# Side-chain replacements in a nanobody modelled against a Rhodoferax HAD domain protein

The target, a HAD domain-containing protein from Rhodoferax sp., has the sequence: MSPKTLIIFLDFDGVMHPHPCFDANMFTQLPLIEEVLREFPSAEIVISSSWRLDSSFQELKRLLSTDIGQRVIGTTPFYHDPKLDHLQNRPTGYVRQWEIERWMSENSSIEAQWVAVDDYPEWFEPNCPNLLVTSAATGFVENDKQTLRDLIMARLS

The starting binder, a 122-residue nanobody (VHH), has the sequence: QVQLQESGGGLVQAGGSLRLSCAASGSISNIVTMGWYRQAPGKEREFVATIGKRRLAYYADSVKGRFTISRDNAKNTVYLQMNSLKPEDTAVYYCAVLKLLEGDVPQFERYWGQGTQVTVSS

Here is the predicted structure of the unmutated complex.
């Protein structure tokens, strides 16, 4: 039986650092996340952050350690992109989840699984089972490591 | 080494406007954010506004709706348009940039300007 494909969707603000982040605290929480990501090298990474609207793909990859950045395979589509106006029936409300699920439908197999790390649960369906919610006040913290491991392991089995 | 040259400070009456500028030069590759901070006498330096490489901007609550940050990447210059100024906006305003250093692990270095005085009289 082949292992399932897993995509990890990463937000930046409120995840990699507290939000808002003013100075040298930028990406201070990245090493905690990367520790977990290194434990699961088969999982690919997609950037879901608003930073994808501001920076090029190569610039986004350089915000991560080199070995993790090499696992970044894309960025999510933007819900308000005028090029997507032809898509009827875009749901109101769960904007980040729509962006993630759109990426999955266009770029992965139907059997692929996903996990998201994000500080804004209101852009996901209530109690979304794929979502690790961080505190925007701290970003990703030590206690979040085991939650992330559990989400990943549940989707690789 | 990044050098920052600020301009546009001065004295203005309450309700007035000023526009600050800060040009970055030197080793300016990989500047991630540019922004403004301020320090009033006897207070700690506080965040005012920051802008990413294009248009992703954040503001302190005390200035939202009154201040607008913008960036001209061709000139490596950040601007702060300050409208509806109040006496509590009186401070030294510092330009700041955050640079991503080259390496296998992301590291950031912060550079500060020398500051420009903004004084808002009642």
């Amino acid at each position: 039986m082949s292992p399932k494909t897993l995509i990890i969707f990463l937000d930046f603000d409120g995840v990699m650092h507290p939000h808002p982040c003013f100075d040298a605290n930028m990406f201070t929480q990245l090493p905690l996340i990367e520790e977990v990501l290194r434990e699961f090298p088969s999982a690919e990474i997609v950037i879901s952050s608003s930073w994808r609207l501001d920076s090029s793909f190569q610039e986004l990859k350089r915000l991560l350690s080199t070995d993790i950045g090499q696992r970044v395979i894309g960025t999510t589509p933007f819900y308000h992109d005028p090029k997507l106006d032809h898509l009827q029936n875009r749901p109101t409300g769960y904007v980040r989840q729509w962006e993630i699920e759109r990426w999955m439908s266009e770029n992965s197999s139907i059997e692929a699984q996903w996990v998201a790390v994000d500080d804004y649960p209101e852009w996901f369906e209530p109690n979304c089972p794929n979502l690790l919610v961080t505190s925007a006040a701290t970003g990703f913290v030590e206690n979040d490591k085991q939650t992330l491991r559990d989400l990943i392991m549940a989707r690789l089995s | 080494q990044v050098q920052l040259q600020e301009s546009g400070g001065g004295l203005v009456q309450a309700g007035g406007s000023l526009r600050l500028s800060c040009a970055a030069s030197g080793s300016i590759s990989n500047i991630v954010t540019m922004g403004w901070y301020r320090q009033a006498p006897g207070k700690e330096r506080e965040f005012v506004a920051t802008i990413g490489k294009r248009r992703l901007a954040y503001y302190a609550d005390s200035v939202k709706g009154r201040f607008t940050i913008s960036r001209d990447n061709a000139k490596n210059t950040v601007y702060l348009q300050m409208n509806s100024l109040k006496p509590e906006d009186t401070a030294v305003y510092y330009c700041a940039v955050l640079k991503l250093l080259e390496g296998d692990v992301p590291q950031f270095e912060r550079y500060w300007g020398q500051g420009t005085q903004v004084t808002v009289s009642s």

The site on the target combines a loop carrying His19, Phe22, Asp23, Ala24, Met26 and Phe27 with helical residues that include Leu30, Trp51, Asp54, Glu59, Arg62, Leu63 and Thr66. The nanobody's CDR2 lies against Trp51, Asp54 and Glu59, and its framework meets Phe22. CDR3 reaches from the target's Asp23 across a hydrophobic patch to Thr66.

All structures and binding effects described here come from prediction, and none has been measured. Residues are numbered sequentially along each chain, without an antibody numbering scheme. Each candidate carries one replacement in the nanobody and is compared with the working design, the best sequence up to that point.

## 1. G103T

Gly103, in the binder's CDR3, only grazes the target's Thr66. Replacing it with threonine has a strongly negative predicted effect, and the starting sequence remains the working design. The candidate yields no reliable bound structure. So slight a contact does not explain the loss, but glycine can adopt backbone angles that are unfavorable for a β-branched residue, and the loop may need that freedom.

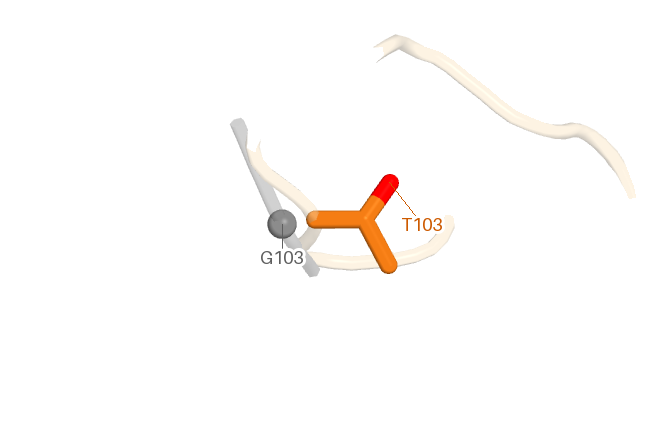
Close-up of G103T, with the old side chain in gray and the new one in orange; target residues, blue in these views, are too distant to appear here. Dashes in these pictures mark polar contacts in a single prediction; the discussion ignores those that don't recur across predictions.

## 2. P106A

The binder's Pro106, also in CDR3, rests against Leu30, Leu63, Leu64 and Ser65 of the target. Alanine at this position is predicted to destabilize the complex severely and is not kept. The candidate cannot be placed on the target with confidence. Removing the ring takes away both nonpolar surface and a backbone constraint, either of which could matter beside three leucines.

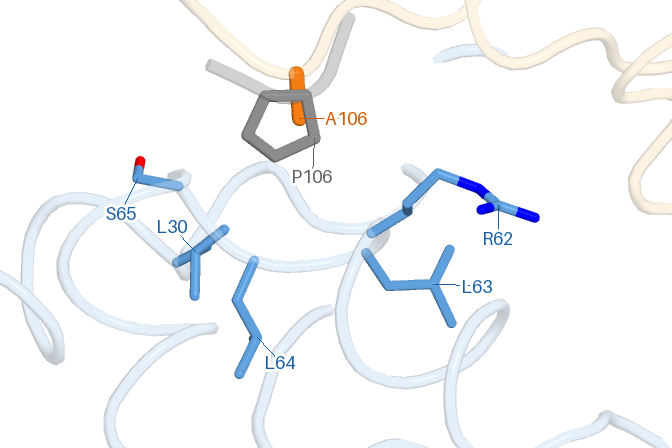
P106A laid onto the working design's pose, with target Leu30, Arg62, Leu63, Leu64 and Ser65.

## 3. L100I

Leu100 in CDR3 lies against the target's Arg62 and is here exchanged for its isomer, isoleucine. The predicted effect is large and negative, so leucine stays. The binding geometry of the candidate is uncertain. Because the two residues have the same size and similar hydrophobicity, the result suggests that this position is sensitive to side-chain shape.

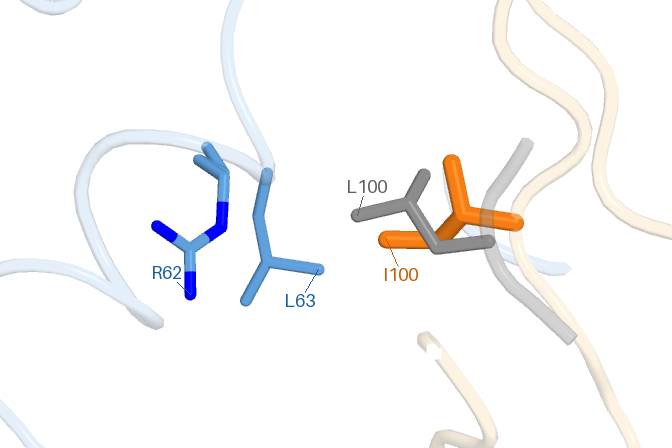
L100I superimposed on the working design's pose, near target Arg62 and Leu63.

## 4. V105D

This candidate puts aspartate in place of CDR3 Val105, which makes only marginal contact with the target's Ser65. The replacement is predicted to destabilize the complex greatly and is dropped. No dependable pose emerges, and the original contact offers little explanation. A charge next to the hydrophobic contacts of binder Pro106 may be costly, or valine may help hold the loop in an extended shape.

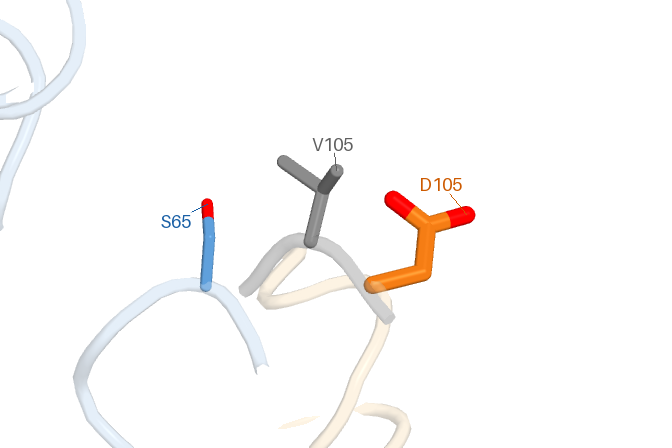
V105D placed on the working design's pose, beside target Ser65.

## 5. P106H

Histidine replaces the binder's Pro106, the residue in contact with target Leu30, Leu63, Leu64 and Ser65. A strongly negative effect is predicted, and the working design is unchanged. The modelling does not settle on a trustworthy complex. Histidine has a ring, but one that is larger, polar and not tied to the backbone, so it probably reproduces neither the fit nor the rigidity of proline.

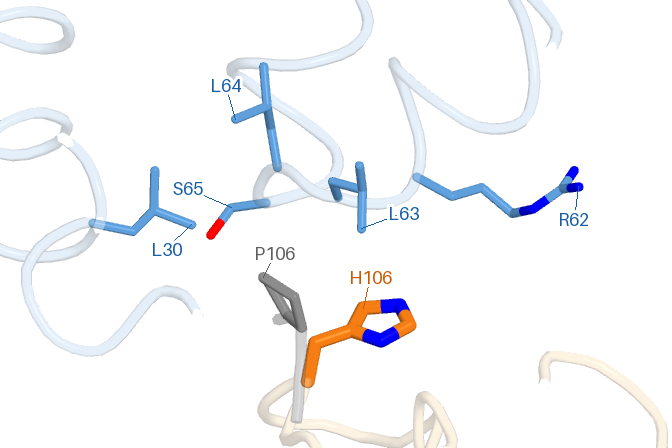
P106H overlaid on the working design's pose, among target Leu30, Arg62, Leu63, Leu64 and Ser65.

## 6. L56R

In CDR2, Leu56 sits against the target's Trp51 and Asp54, and its backbone donates a hydrogen bond to Asp54. With arginine here, the complex is predicted to be severely destabilized, and the candidate is set aside. Its contacts cannot be assigned reliably. Although the target offers acidic residues nearby, the position appears to need a compact nonpolar group against the tryptophan more than a positive charge.

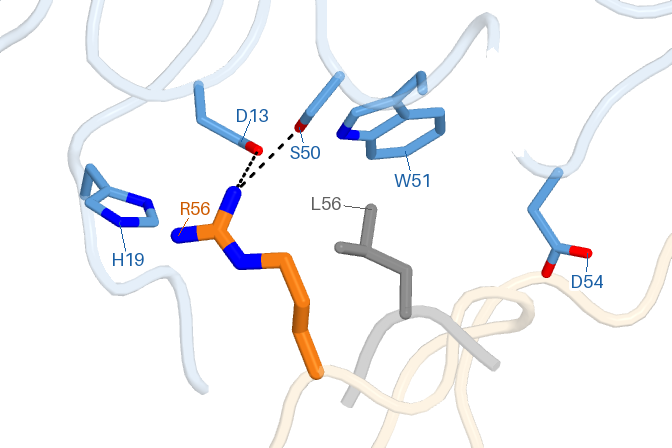
L56R with target Asp13, His19, Ser50, Trp51 and Asp54.

## 7. L56F

The same binder leucine, with its contacts to target Trp51 and Asp54, now becomes phenylalanine. The predicted effect is again strongly negative, and Leu56 is retained. The orientation of this candidate on the target is also unresolved. Hydrophobicity alone therefore seems insufficient: both replacements are larger than leucine, and either could displace the backbone that bonds to Asp54.

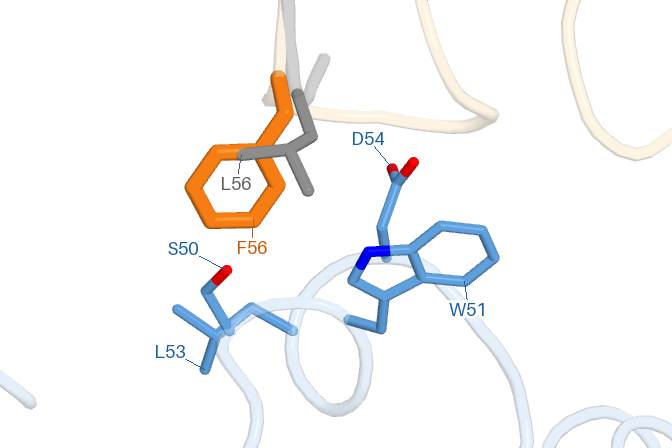
L56F with target Ser50, Trp51, Leu53 and Asp54.

## 8. D104Q

Asp104 in CDR3 lies against the target's Thr66 and forms hydrogen bonds to it through both backbone and side chain. Exchanging it for glutamine is predicted to destabilize the complex by a wide margin, so aspartate remains. No convincing bound arrangement is found. Glutamine can also form hydrogen bonds, but it is neutral and one carbon longer, which plausibly upsets a closely spaced set of interactions.

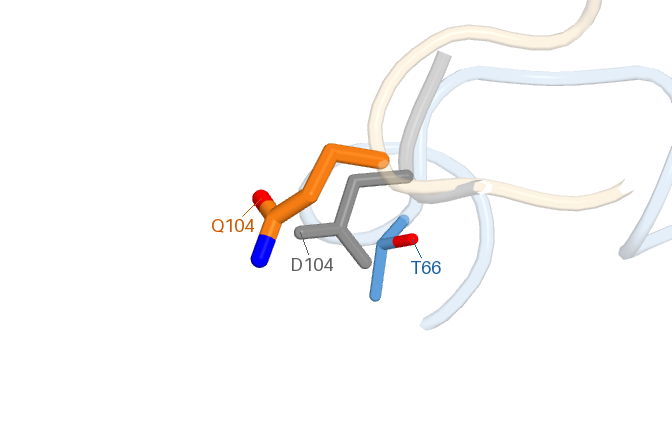
L-shaped or not, the D104Q side chains are shown beside target Thr66.

## 9. L100Y

Tyrosine takes the place of binder Leu100, the neighbor of target Arg62. The predicted effect is markedly negative, and the starting sequence continues as the working design. The candidate lacks a well-defined pose. An aromatic ring can stack on arginine in principle, but here a bulky, flat side chain seems to be a poor substitute for the shape of leucine.

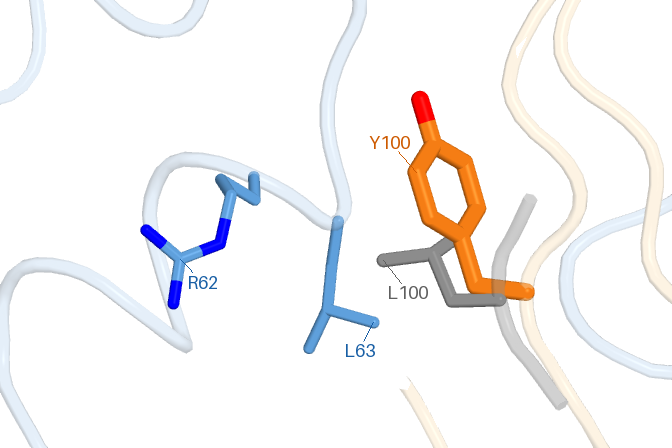
L100Y mapped onto the working design's pose, with target Arg62 and Leu63.

## 10. R110Q

Arg110, near the end of CDR3, contacts the target's Asp23 and forms a salt bridge with it. Glutamine at this position is predicted to stabilize the complex greatly, and the candidate becomes the working design.

Gln110 still touches Asp23, although the salt bridge is gone. The binder's Leu98 and Phe108 both gain contact with target Ala24, while binder Pro106 loses contact with target Ser65. One interpretation is that the shorter, neutral side chain lets CDR3 settle closer to this target loop. A salt bridge near solvent often contributes little, because both charges must shed water to form it.

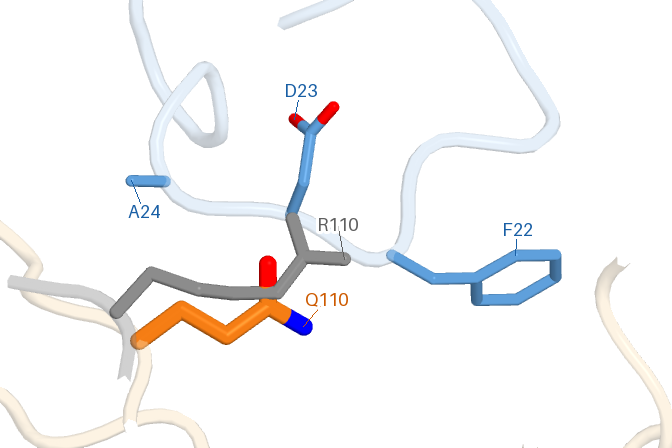
R110Q with target Phe22, Asp23 and Ala24.

## 11. L98F

In the working design, which now carries R110Q, CDR3 Leu98 meets the target's Asp23, Ala24 and Met26. The predicted effect of phenylalanine here is strongly negative, and the replacement is not adopted. The resulting structure is too uncertain to show new contacts. Leucine already touches three residues of the target loop, so there may be no room for an aromatic ring.

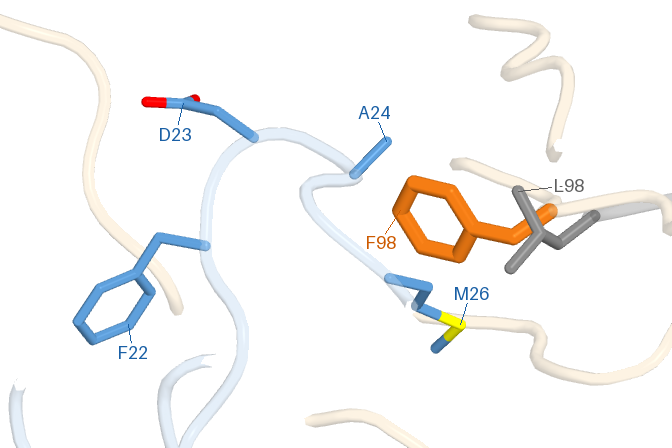
L98F with target Phe22, Asp23, Ala24 and Met26.

## 12. P106M

Binder Pro106, at this stage in contact with target Leu30, Leu63 and Leu64, is replaced by methionine. Severe destabilization of the complex is predicted, and proline is kept. Once more, no binding mode is well supported. A small, a polar and a flexible hydrophobic side chain have all fared poorly here, which points to the compact ring and restricted backbone of proline as the likely requirement.

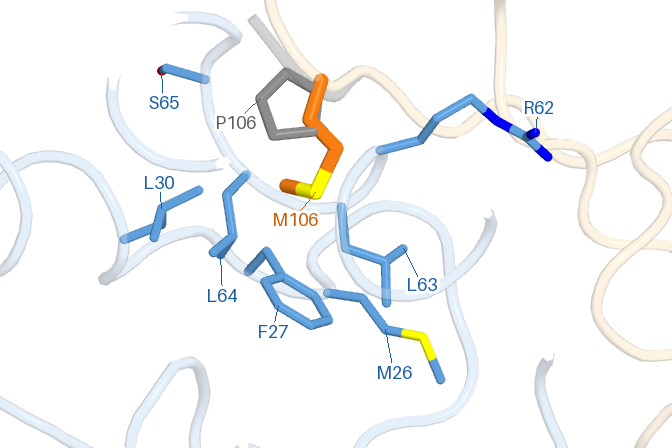
P106M with target Met26, Phe27, Leu30 and Arg62 through Ser65.

## 13. L100V

This candidate shortens binder Leu100, which rests on target Arg62, to valine. The predicted effect is large and negative, leaving the working design as it was. Val100 scarcely reaches Arg62, and in CDR2 the backbone of binder Arg55 loses its hydrogen bond to target Asp54. The shorter side chain may let the nanobody shift on the site. Taken with isoleucine and tyrosine, the result suggests that both the reach and the branching of leucine matter.

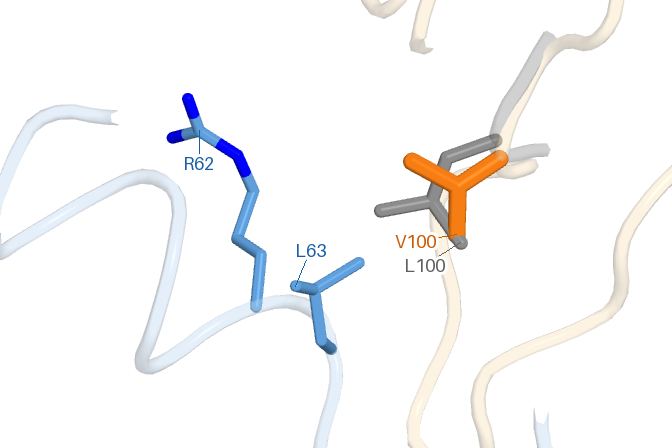
L100V with target Arg62 and Leu63.

## 14. L98I

Isoleucine replaces binder Leu98, which contacts target Asp23, Ala24 and Met26. The change is predicted to stabilize the complex and joins R110Q in the working design.

Ile98 touches the same three residues, and binder Pro106 regains contact with target Ser65. These similar contacts do not fully account for the gain. Isoleucine avoids the added bulk of phenylalanine, and its β-branch may favor an extended backbone at the base of CDR3, helping to position the rest of the loop.

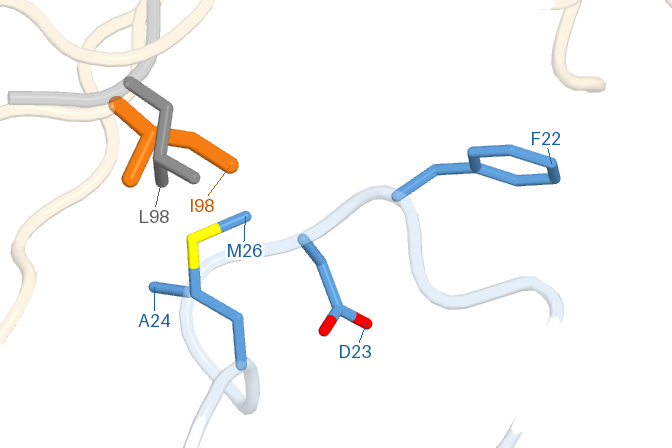
L98I with target Phe22, Asp23, Ala24 and Met26.

## 15. F108Y

Phe108 in CDR3 lies among the target's Ala24, Met26, Phe27 and Leu63, and tyrosine adds a single hydroxyl to its ring. This replacement has a strongly negative predicted effect and is not carried forward. The candidate's placement on the target is unreliable. All four neighbors are nonpolar, so the hydroxyl would probably be crowded or buried without a good hydrogen-bond partner.

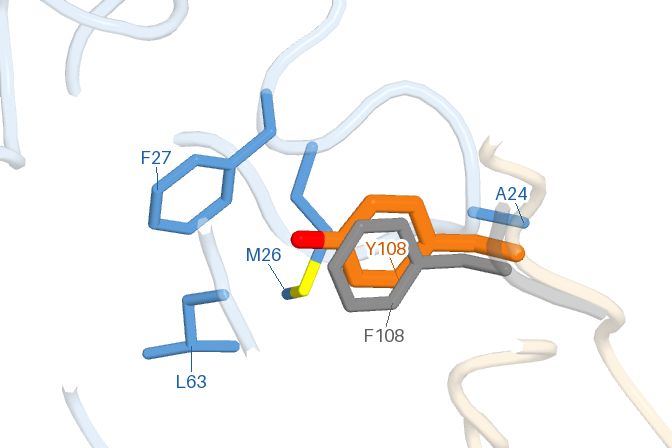
F108Y set onto the working design's pose, with target Ala24, Met26, Phe27 and Leu63.

## 16. G52L

Gly52 in CDR2, which only brushes the target's Asp54, is replaced by leucine. The predicted effect is positive, and the replacement enters the working design.

Leu52 rests against both Trp51 and Asp54 of the target, while binder Ile98 gives up its contact with target Ala24. The new side chain probably fills space left empty by glycine, adding nonpolar cover to a tryptophan already contacted by the binder's Val32 and Leu56.

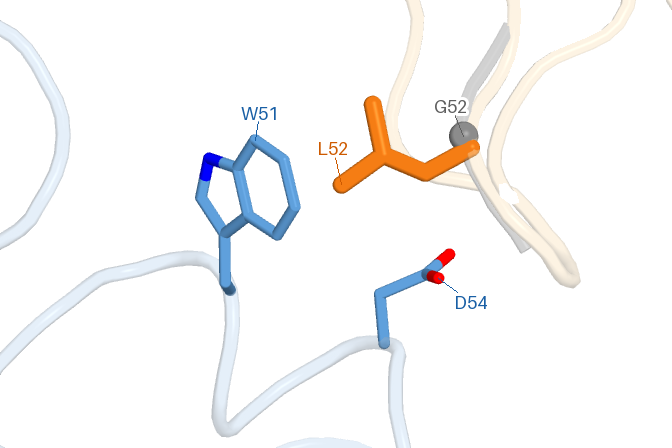
G52L with target Trp51 and Asp54.

## The resulting design

The best design overall is G52L/L98I/R110Q. Its interface is modelled with confidence, and it is predicted to form a far more stable complex than the starting nanobody.

Its sequence is: QVQLQESGGGLVQAGGSLRLSCAASGSISNIVTMGWYRQAPGKEREFVATILKRRLAYYADSVKGRFTISRDNAKNTVYLQMNSLKPEDTAVYYCAVIKLLEGDVPQFEQYWGQGTQVTVSS

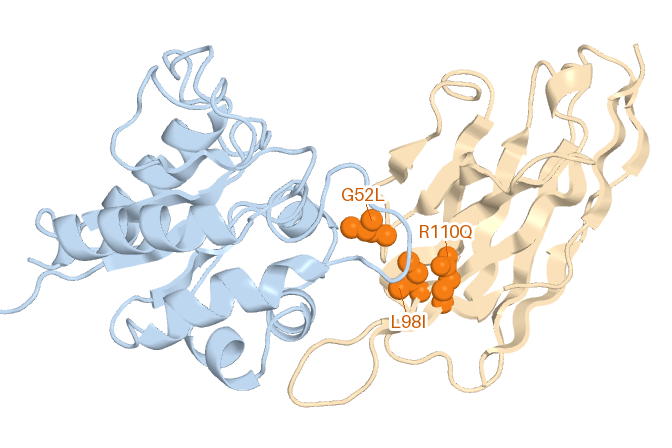
The whole final complex, with the target in pale blue, the binder in pale orange and the side chains that differ from the start as orange spheres.

## What the predictions favor at this site

Around the target's Trp51, the predictions favor aliphatic side chains, with leucine at binder positions 52 and 56. Next to them, the backbone of binder residues 53 to 56 forms hydrogen bonds to target Asp54, and binder Lys53 and Arg54 pair with target Glu59. The binder's Tyr37, Phe47, Thr50 and Tyr58 gather around target Phe22, and Tyr58 also bonds to target Asp13. These basic residues and the group around Phe22 were not varied, so their importance is inferred from the model alone.

In CDR3, exact shape appears to count most. The preferred residues are isoleucine at 98 against target Asp23 and Met26, leucine at 100 against target Arg62, aspartate at 104 for target Thr66, proline at 106 against the target's leucines, and phenylalanine at 108 in the nonpolar patch. Glycine at 103 and valine at 105 are worth keeping despite their slight contacts. At 110, neutral glutamine is favored over an arginine paired with target Asp23.

The predictions argue against enlarging binder residues 56 or 98, reshaping Leu100, lengthening and neutralizing Asp104, replacing Pro106, or bringing a charge to 105 or a hydroxyl to 108. They favor added bulk where there is space to fill, as at position 52 beside the target's tryptophan.